# A nanobody against a putative pterin-4-alpha-carbinolamine dehydratase

The target, a putative pterin-4-alpha-carbinolamine dehydratase from Chloroflexota: MNETDLLNRHPVELPAGTPTLTPDAVEKMLPLVPGWDLADEGKGLHRRQRFADFVSAIAFVNRVAELAEVEQHHPDIHVTGYRWLDLDLSTHSIGGLSDNDFIMAAKINRLFDEAA

The starting nanobody, numbered sequentially: EVQLLESGGGLVQAGDSLRLSCAASGRTSGVYAFGWFRQAPGKEREFVAAITFSGGRTYYADSVKGRFTISRDNAKNTVYLQMNSLKPEDTAIYYCAADSVSRPLKDVRAEDFDYWGQGTQVTVSS

Predicted complex (target, then binder):
């Protein structure tokens, strides 16, 4: 599996009881989403990004919001210090990480590239 | 907190190629973009090329467009600059740099980059 495969996929609803990704699967997928780190004892993905100002941070948040609504998988979004953005991804219905989280992380990385 | 180490510089003839490497270490997850800059004796440091952290967007100075290619290997945390069709005016110290702020690559300037390598000398003789 490569980054292009993640970008061509879409999150799917996962019922409670679906197994979370194994540590081995997570280890193999992390290099596909540079800039994201494991968080919450391996149950989440986290990315922190500094922006030039508040307006540019909020503009990016709005792009993330549009993507999340289309994909129906939503990160936690925190803007602090007026220009710092923290994004947290997890699949709450299963209590940990799924392919959905990596799919979203890859697509959010694409938004960062487009803002460049 | 981000450390950058360039390698691959040297003495070559006009028309030759060189590939520069920049190994990034430390806390790289906060980096937004990597860039290459160069400085010839008596001149200001000038922008050469930039690449986003993920590698999905690149930007080049007009003087190198079509001759130089910036790329990134995410698994190795390494940024490359492939320099083809080298000219004597490409002679300079080449610096790898990292910018931790999200901004358009076409607008980047040397003062926008937070982290710098020590540089590697490229000398192109005619």

All structures and outcomes here were computed, and none was tested experimentally.

## CDR3 around target R50

The first design swapped binder D114, which formed a salt bridge with target R50, for tryptophan (D114W). Predicted affinity decreased relative to the starting nanobody, which remained the reference. W114 found no lasting contact, probably because a bulky neutral ring could not replace the charge pairing.

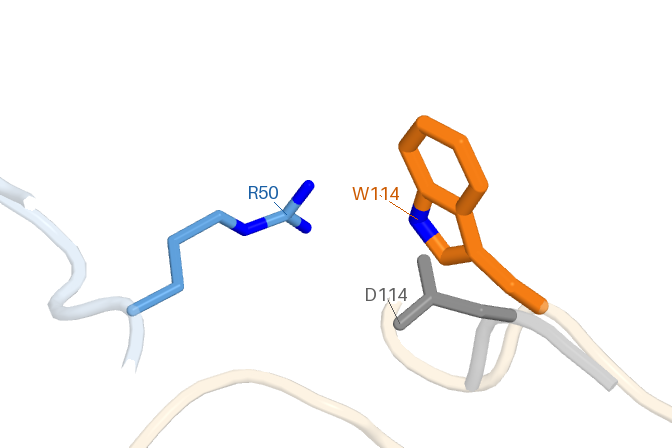
D114W near target R50, with the old side chain gray, the new one orange and target residues blue. These views use one predicted model apiece and draw its polar contacts as dashes; the description keeps to bonds found in a majority of the models.

The second design combined V101L and R103Q. Binder V101 had rested against target R50, F51 and A52, while R103 grazed A115 and A116. This design ranked lower. L101 kept the same partners and Q103 still brushed A116, so the contacts did not explain the loss.

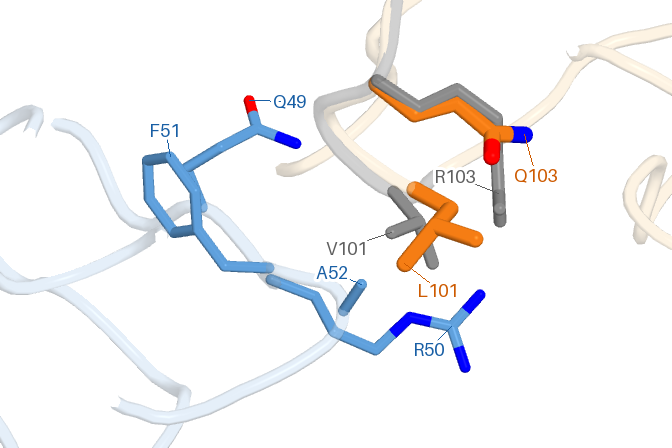
V101L and R103Q, with target Q49, R50, F51 and A52.

## CDR2 and target D113

T52G removed a CDR2 side chain that lay against target D113 and hydrogen-bonded to it. The predicted loss was large. G52 hardly reached D113, and binder R57 lost its bond to the backbone of target A116. The threonine's hydroxyl and compact shape probably anchored this loop.

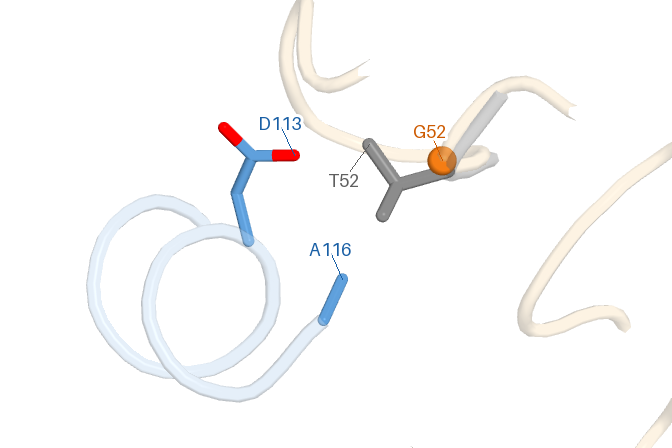
T52G, with target D113 and A116.

Next, T52R changed the same residue, alongside S29Y in CDR1, where the serine had hydrogen-bonded to target D37. The design ranked far lower, and the binder could not be placed reliably. Arginine can pair with aspartate, but either large newcomer may have been too big for its site.

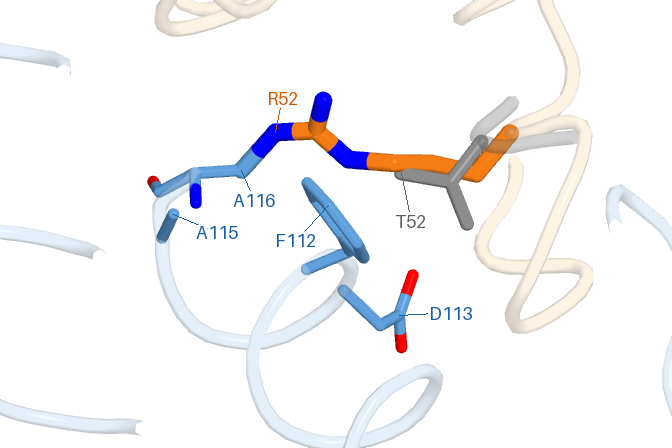
T52R, with target F112, D113, A115 and A116.

## CDR3 beside target Q49

D99L and S100L came together. Binder D99 had no persistent target contact, while S100 hydrogen-bonded to target R50 and, through its backbone, to Q49. Predicted affinity increased, and this became the reference. L99 stayed off the target, L100 kept only the backbone bond, and binder D114's salt bridge disappeared. The contacts offered no explanation, though the leucines may have favored a useful loop shape.

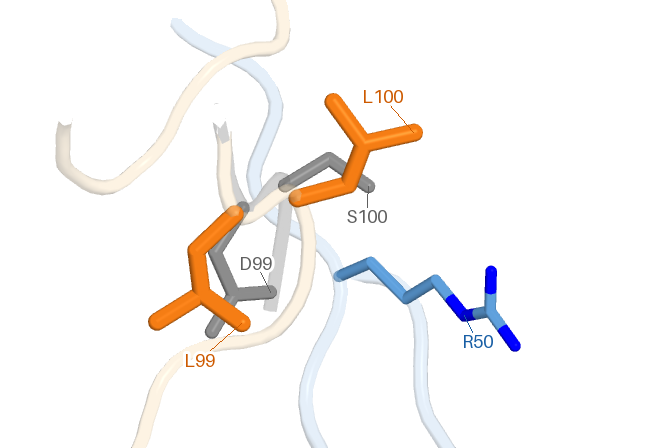
D99L and S100L, with target R50.

## The target's P34 loop and C-terminal end

F53Y altered a CDR2 ring lying against target P34 and G35, and L105I a CDR3 residue touching target A116. Predicted affinity was lower than the reference's. Both kept their partners, and I105 added a backbone hydrogen bond with A116, leaving no evident cause for the loss.

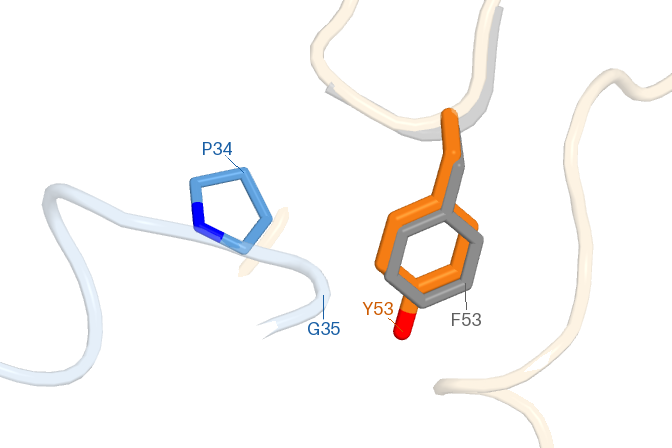
F53Y, with target P34 and G35.

Another design paired T52E, at the binder's hydrogen bond to target D113, with R103Y, at a glancing contact with target A116. Predicted affinity decreased sharply, and no dependable binding arrangement emerged. Glutamate would have put a negative charge beside D113, a plausible cause, though the tyrosine may have contributed.

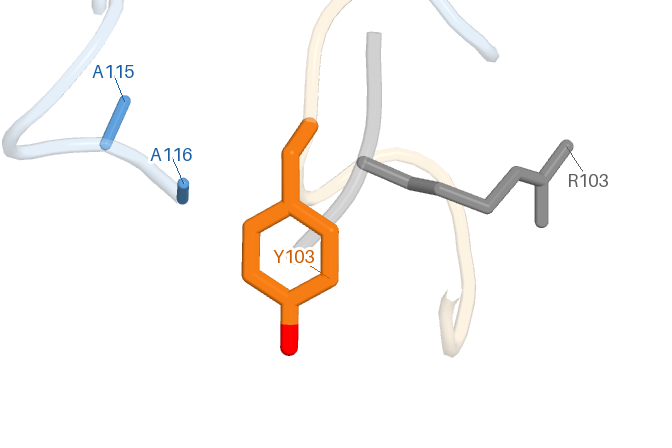
R103Y, with target A115 and A116.

T52G, removing the bond to target D113, then returned with P104I, at a CDR3 proline that skimmed target A115 and A116. This design also ranked far lower, with the binder's position uncertain. T52G had already been costly alone, so the proline's role could not be judged.

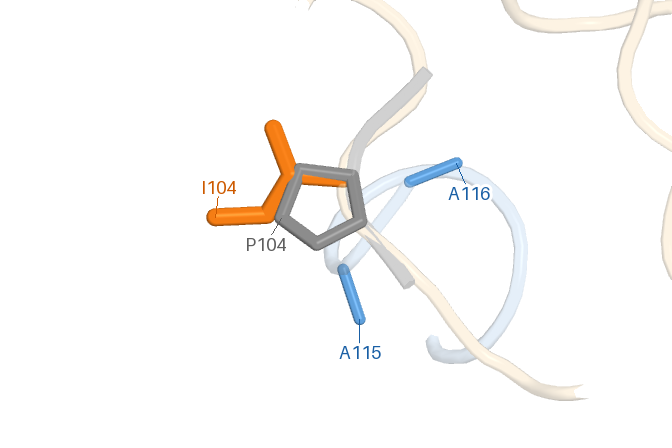
P104I, with target A115 and A116.

P104I was next combined with L105S, which replaced the leucine resting on target A116. The result was a large predicted loss, again without a trustworthy placement. Losing proline's rigidity, leucine's nonpolar surface or both may have unsettled CDR3.

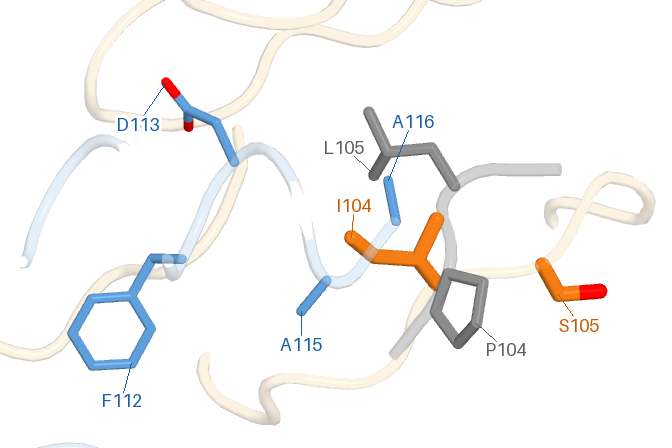
P104I and L105S, with target F112, D113, A115 and A116.

F53N and L105M revisited the binder's contacts with target P34 and G35 and with A116, respectively. Predicted affinity was essentially unchanged, and the reference stayed. N53 only brushed its partners, while M105 held on to A116. The ring at 53 seemed dispensable, although new contacts from binder S29 and Y32 may have compensated.

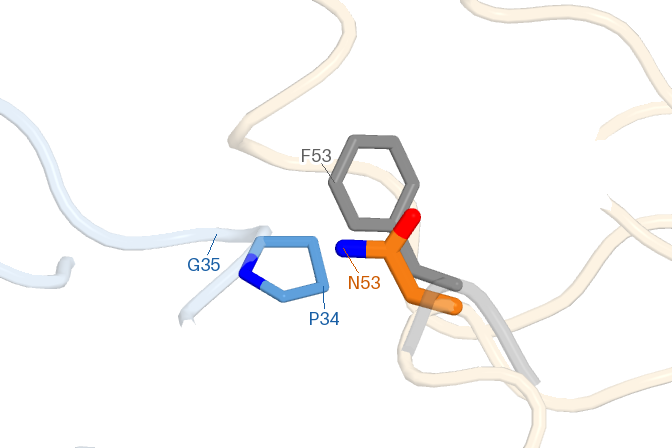
F53N, with target P34 and G35.

## CDR3 between target F51 and F112

S102F replaced a serine that touched target Q49 and F51 and shared a backbone hydrogen bond with R50. It brought a predicted gain and became the reference. F102 kept those contacts and also reached target F60, F112 and A115, so covering this hydrophobic patch probably helped. Binder S29 also gained contacts with target G35, D37 and R47.

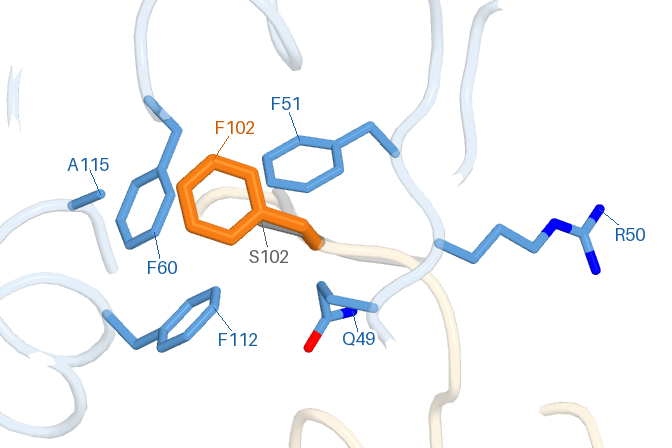
S102F, with target Q49, R50, F51, F60, F112 and A115.

F102W enlarged the ring on that patch, and R103K changed its neighbor, which lightly touched target A116. Predicted affinity was much lower. W102 retained all its partners and added a hydrogen bond to the backbone of target F112, but K103 made no lasting contact and binder S29 lost its hold. The larger ring may have shifted the binder, though neither swap was tested alone.

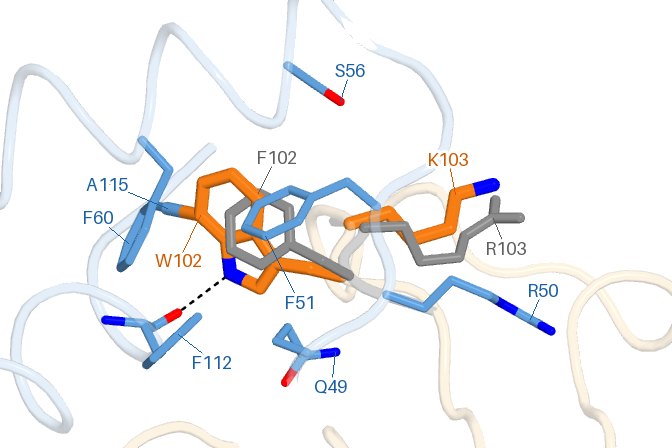
F102W and R103K, with target residues including F51, F60, F112 and A115.

## CDR1 and target D37

S29V changed a serine that touched target G35, hydrogen-bonded to D37 and bonded through its backbone to R47. Predicted affinity decreased greatly. V29 had no stable contact, and binder Y32 lost its touch on target Q49 and its bond to F112. Valine cannot offer aspartate a hydroxyl, which probably loosened CDR1.

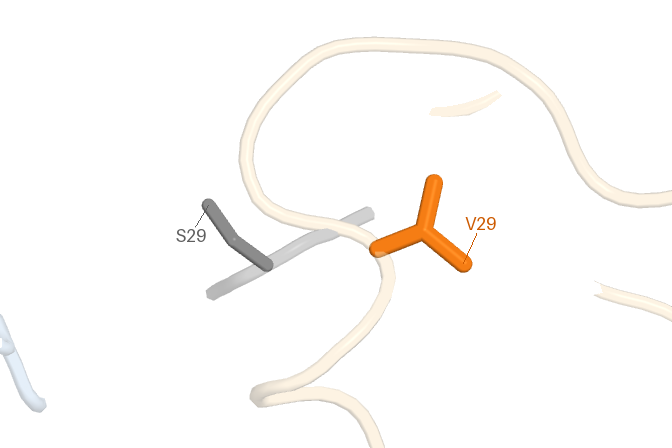
S29V, with the old binder laid onto the new pose and no target residue near enough to draw.

## The CDR3 backbone along target R50

V101N and F102V were made together. Binder V101 had lain against target R50, F51 and A52, and F102 had covered the hydrophobic patch. The design ranked higher and became the reference. N101 hydrogen-bonded to R50 while still touching F51 and A52. V102 gave up F60 and A115 but kept Q49, F51, F112 and the backbone bond with R50. Binder L100 now leaned on R50, and D114's salt bridge returned. Fuller engagement of this arginine may explain the gain, but neither swap could be credited alone.

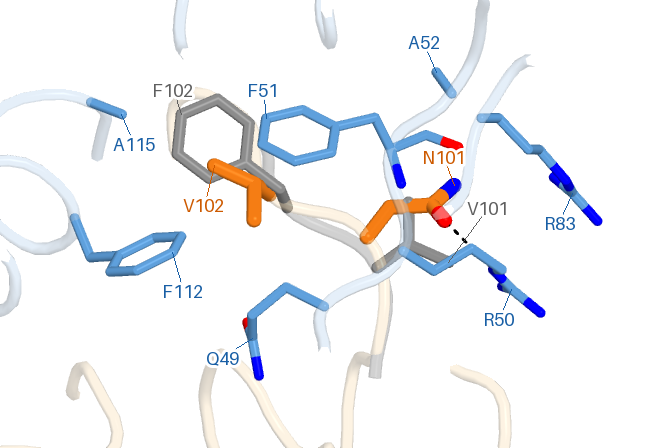
V101N and F102V, with target residues including Q49, R50, F51, A52 and F112.

V102I added one carbon to the side chain touching target Q49, F51 and F112. Predicted affinity decreased. I102 regained target F60 and A115, but binder N101 lost contact with F51. The extra bulk perhaps nudged its neighbor, and reaching more residues was no guarantee of a predicted gain.

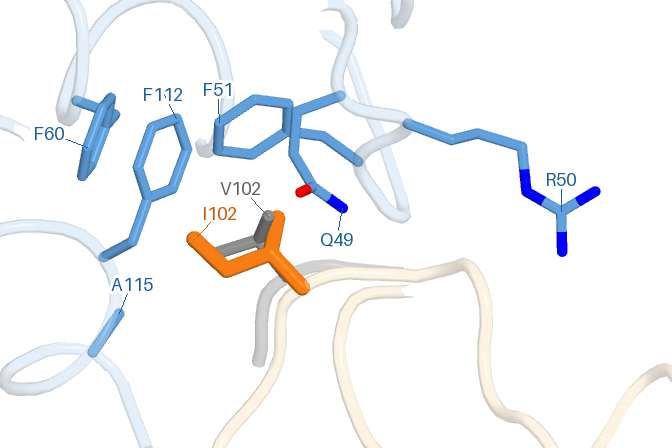
V102I, with target Q49, R50, F51, F60, F112 and A115.

## CDR1 and CDR2 at the target's last helix

Y32F removed the hydroxyl from a binder tyrosine that touched target F112 and A116 and hydrogen-bonded to their backbones. It came with S54D, at a serine bonded to target D113. The design ranked about level with the reference and was not carried forward. F32 kept the nonpolar contacts but lost the bonds. D54 touched target P34 and formed a salt bridge with R110, yet sat near the like charges of E3 and D113. These effects may have cancelled.

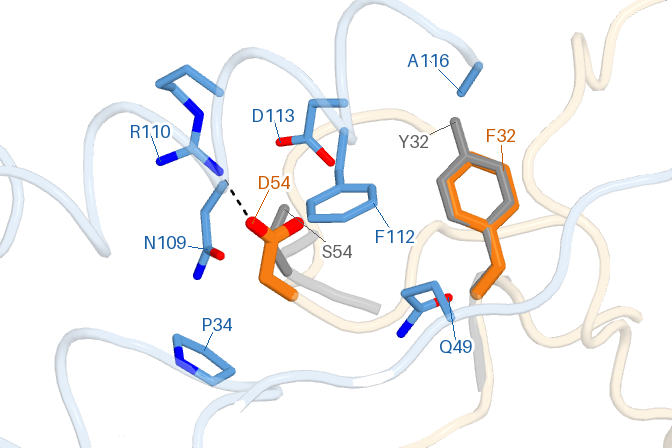
Y32F and S54D, with target residues including P34, R110, F112, D113 and A116.

## What this target wants from a binder

The best design carried D99L, S100L, V101N and S102V, all in CDR3. Its predicted affinity was far higher than the starting nanobody's, and its interface was modelled with confidence.

Its sequence: EVQLLESGGGLVQAGDSLRLSCAASGRTSGVYAFGWFRQAPGKEREFVAAITFSGGRTYYADSVKGRFTISRDNAKNTVYLQMNSLKPEDTAIYYCAALLNVRPLKDVRAEDFDYWGQGTQVTVSS

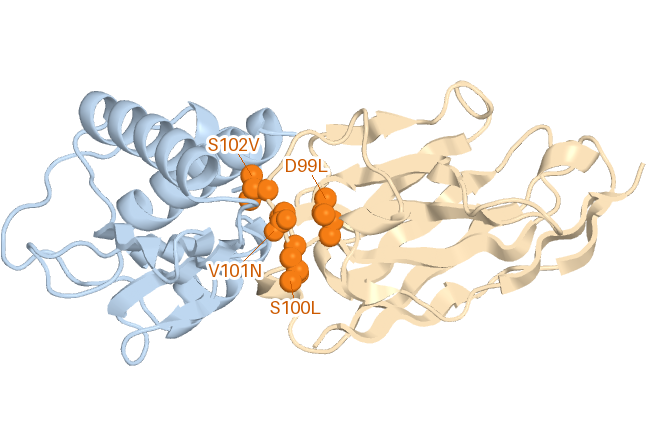
The final complex, with the target pale blue, the binder pale orange and the changed side chains as orange spheres.

The predictions favored small hydroxyl side chains facing the target's aspartates: binder S29 at D37, and T52 at D113. Every design that replaced either suffered a large predicted loss.

Around target R50, they favored leucines at binder 99 and 100, a hydrogen-bonding asparagine at 101 and an aspartate at 114, although one gain came despite losing that salt bridge. Binder 102 suited a hydrophobic side chain against target F51 and F112, with its backbone bonded to R50. Valine did best there, alongside N101. An aromatic ring at binder 32 and a nonpolar residue at 105 covered the target's C-terminal end, while 53 and 54 appeared more tolerant.

The predictions argued against glycine or long charged residues at binder 52, valine at 29, tryptophan at 114 and isoleucine in place of V102. They also counselled caution with W102, S105 and replacements of R103 or P104, all of which appeared only in paired swaps that ranked lower.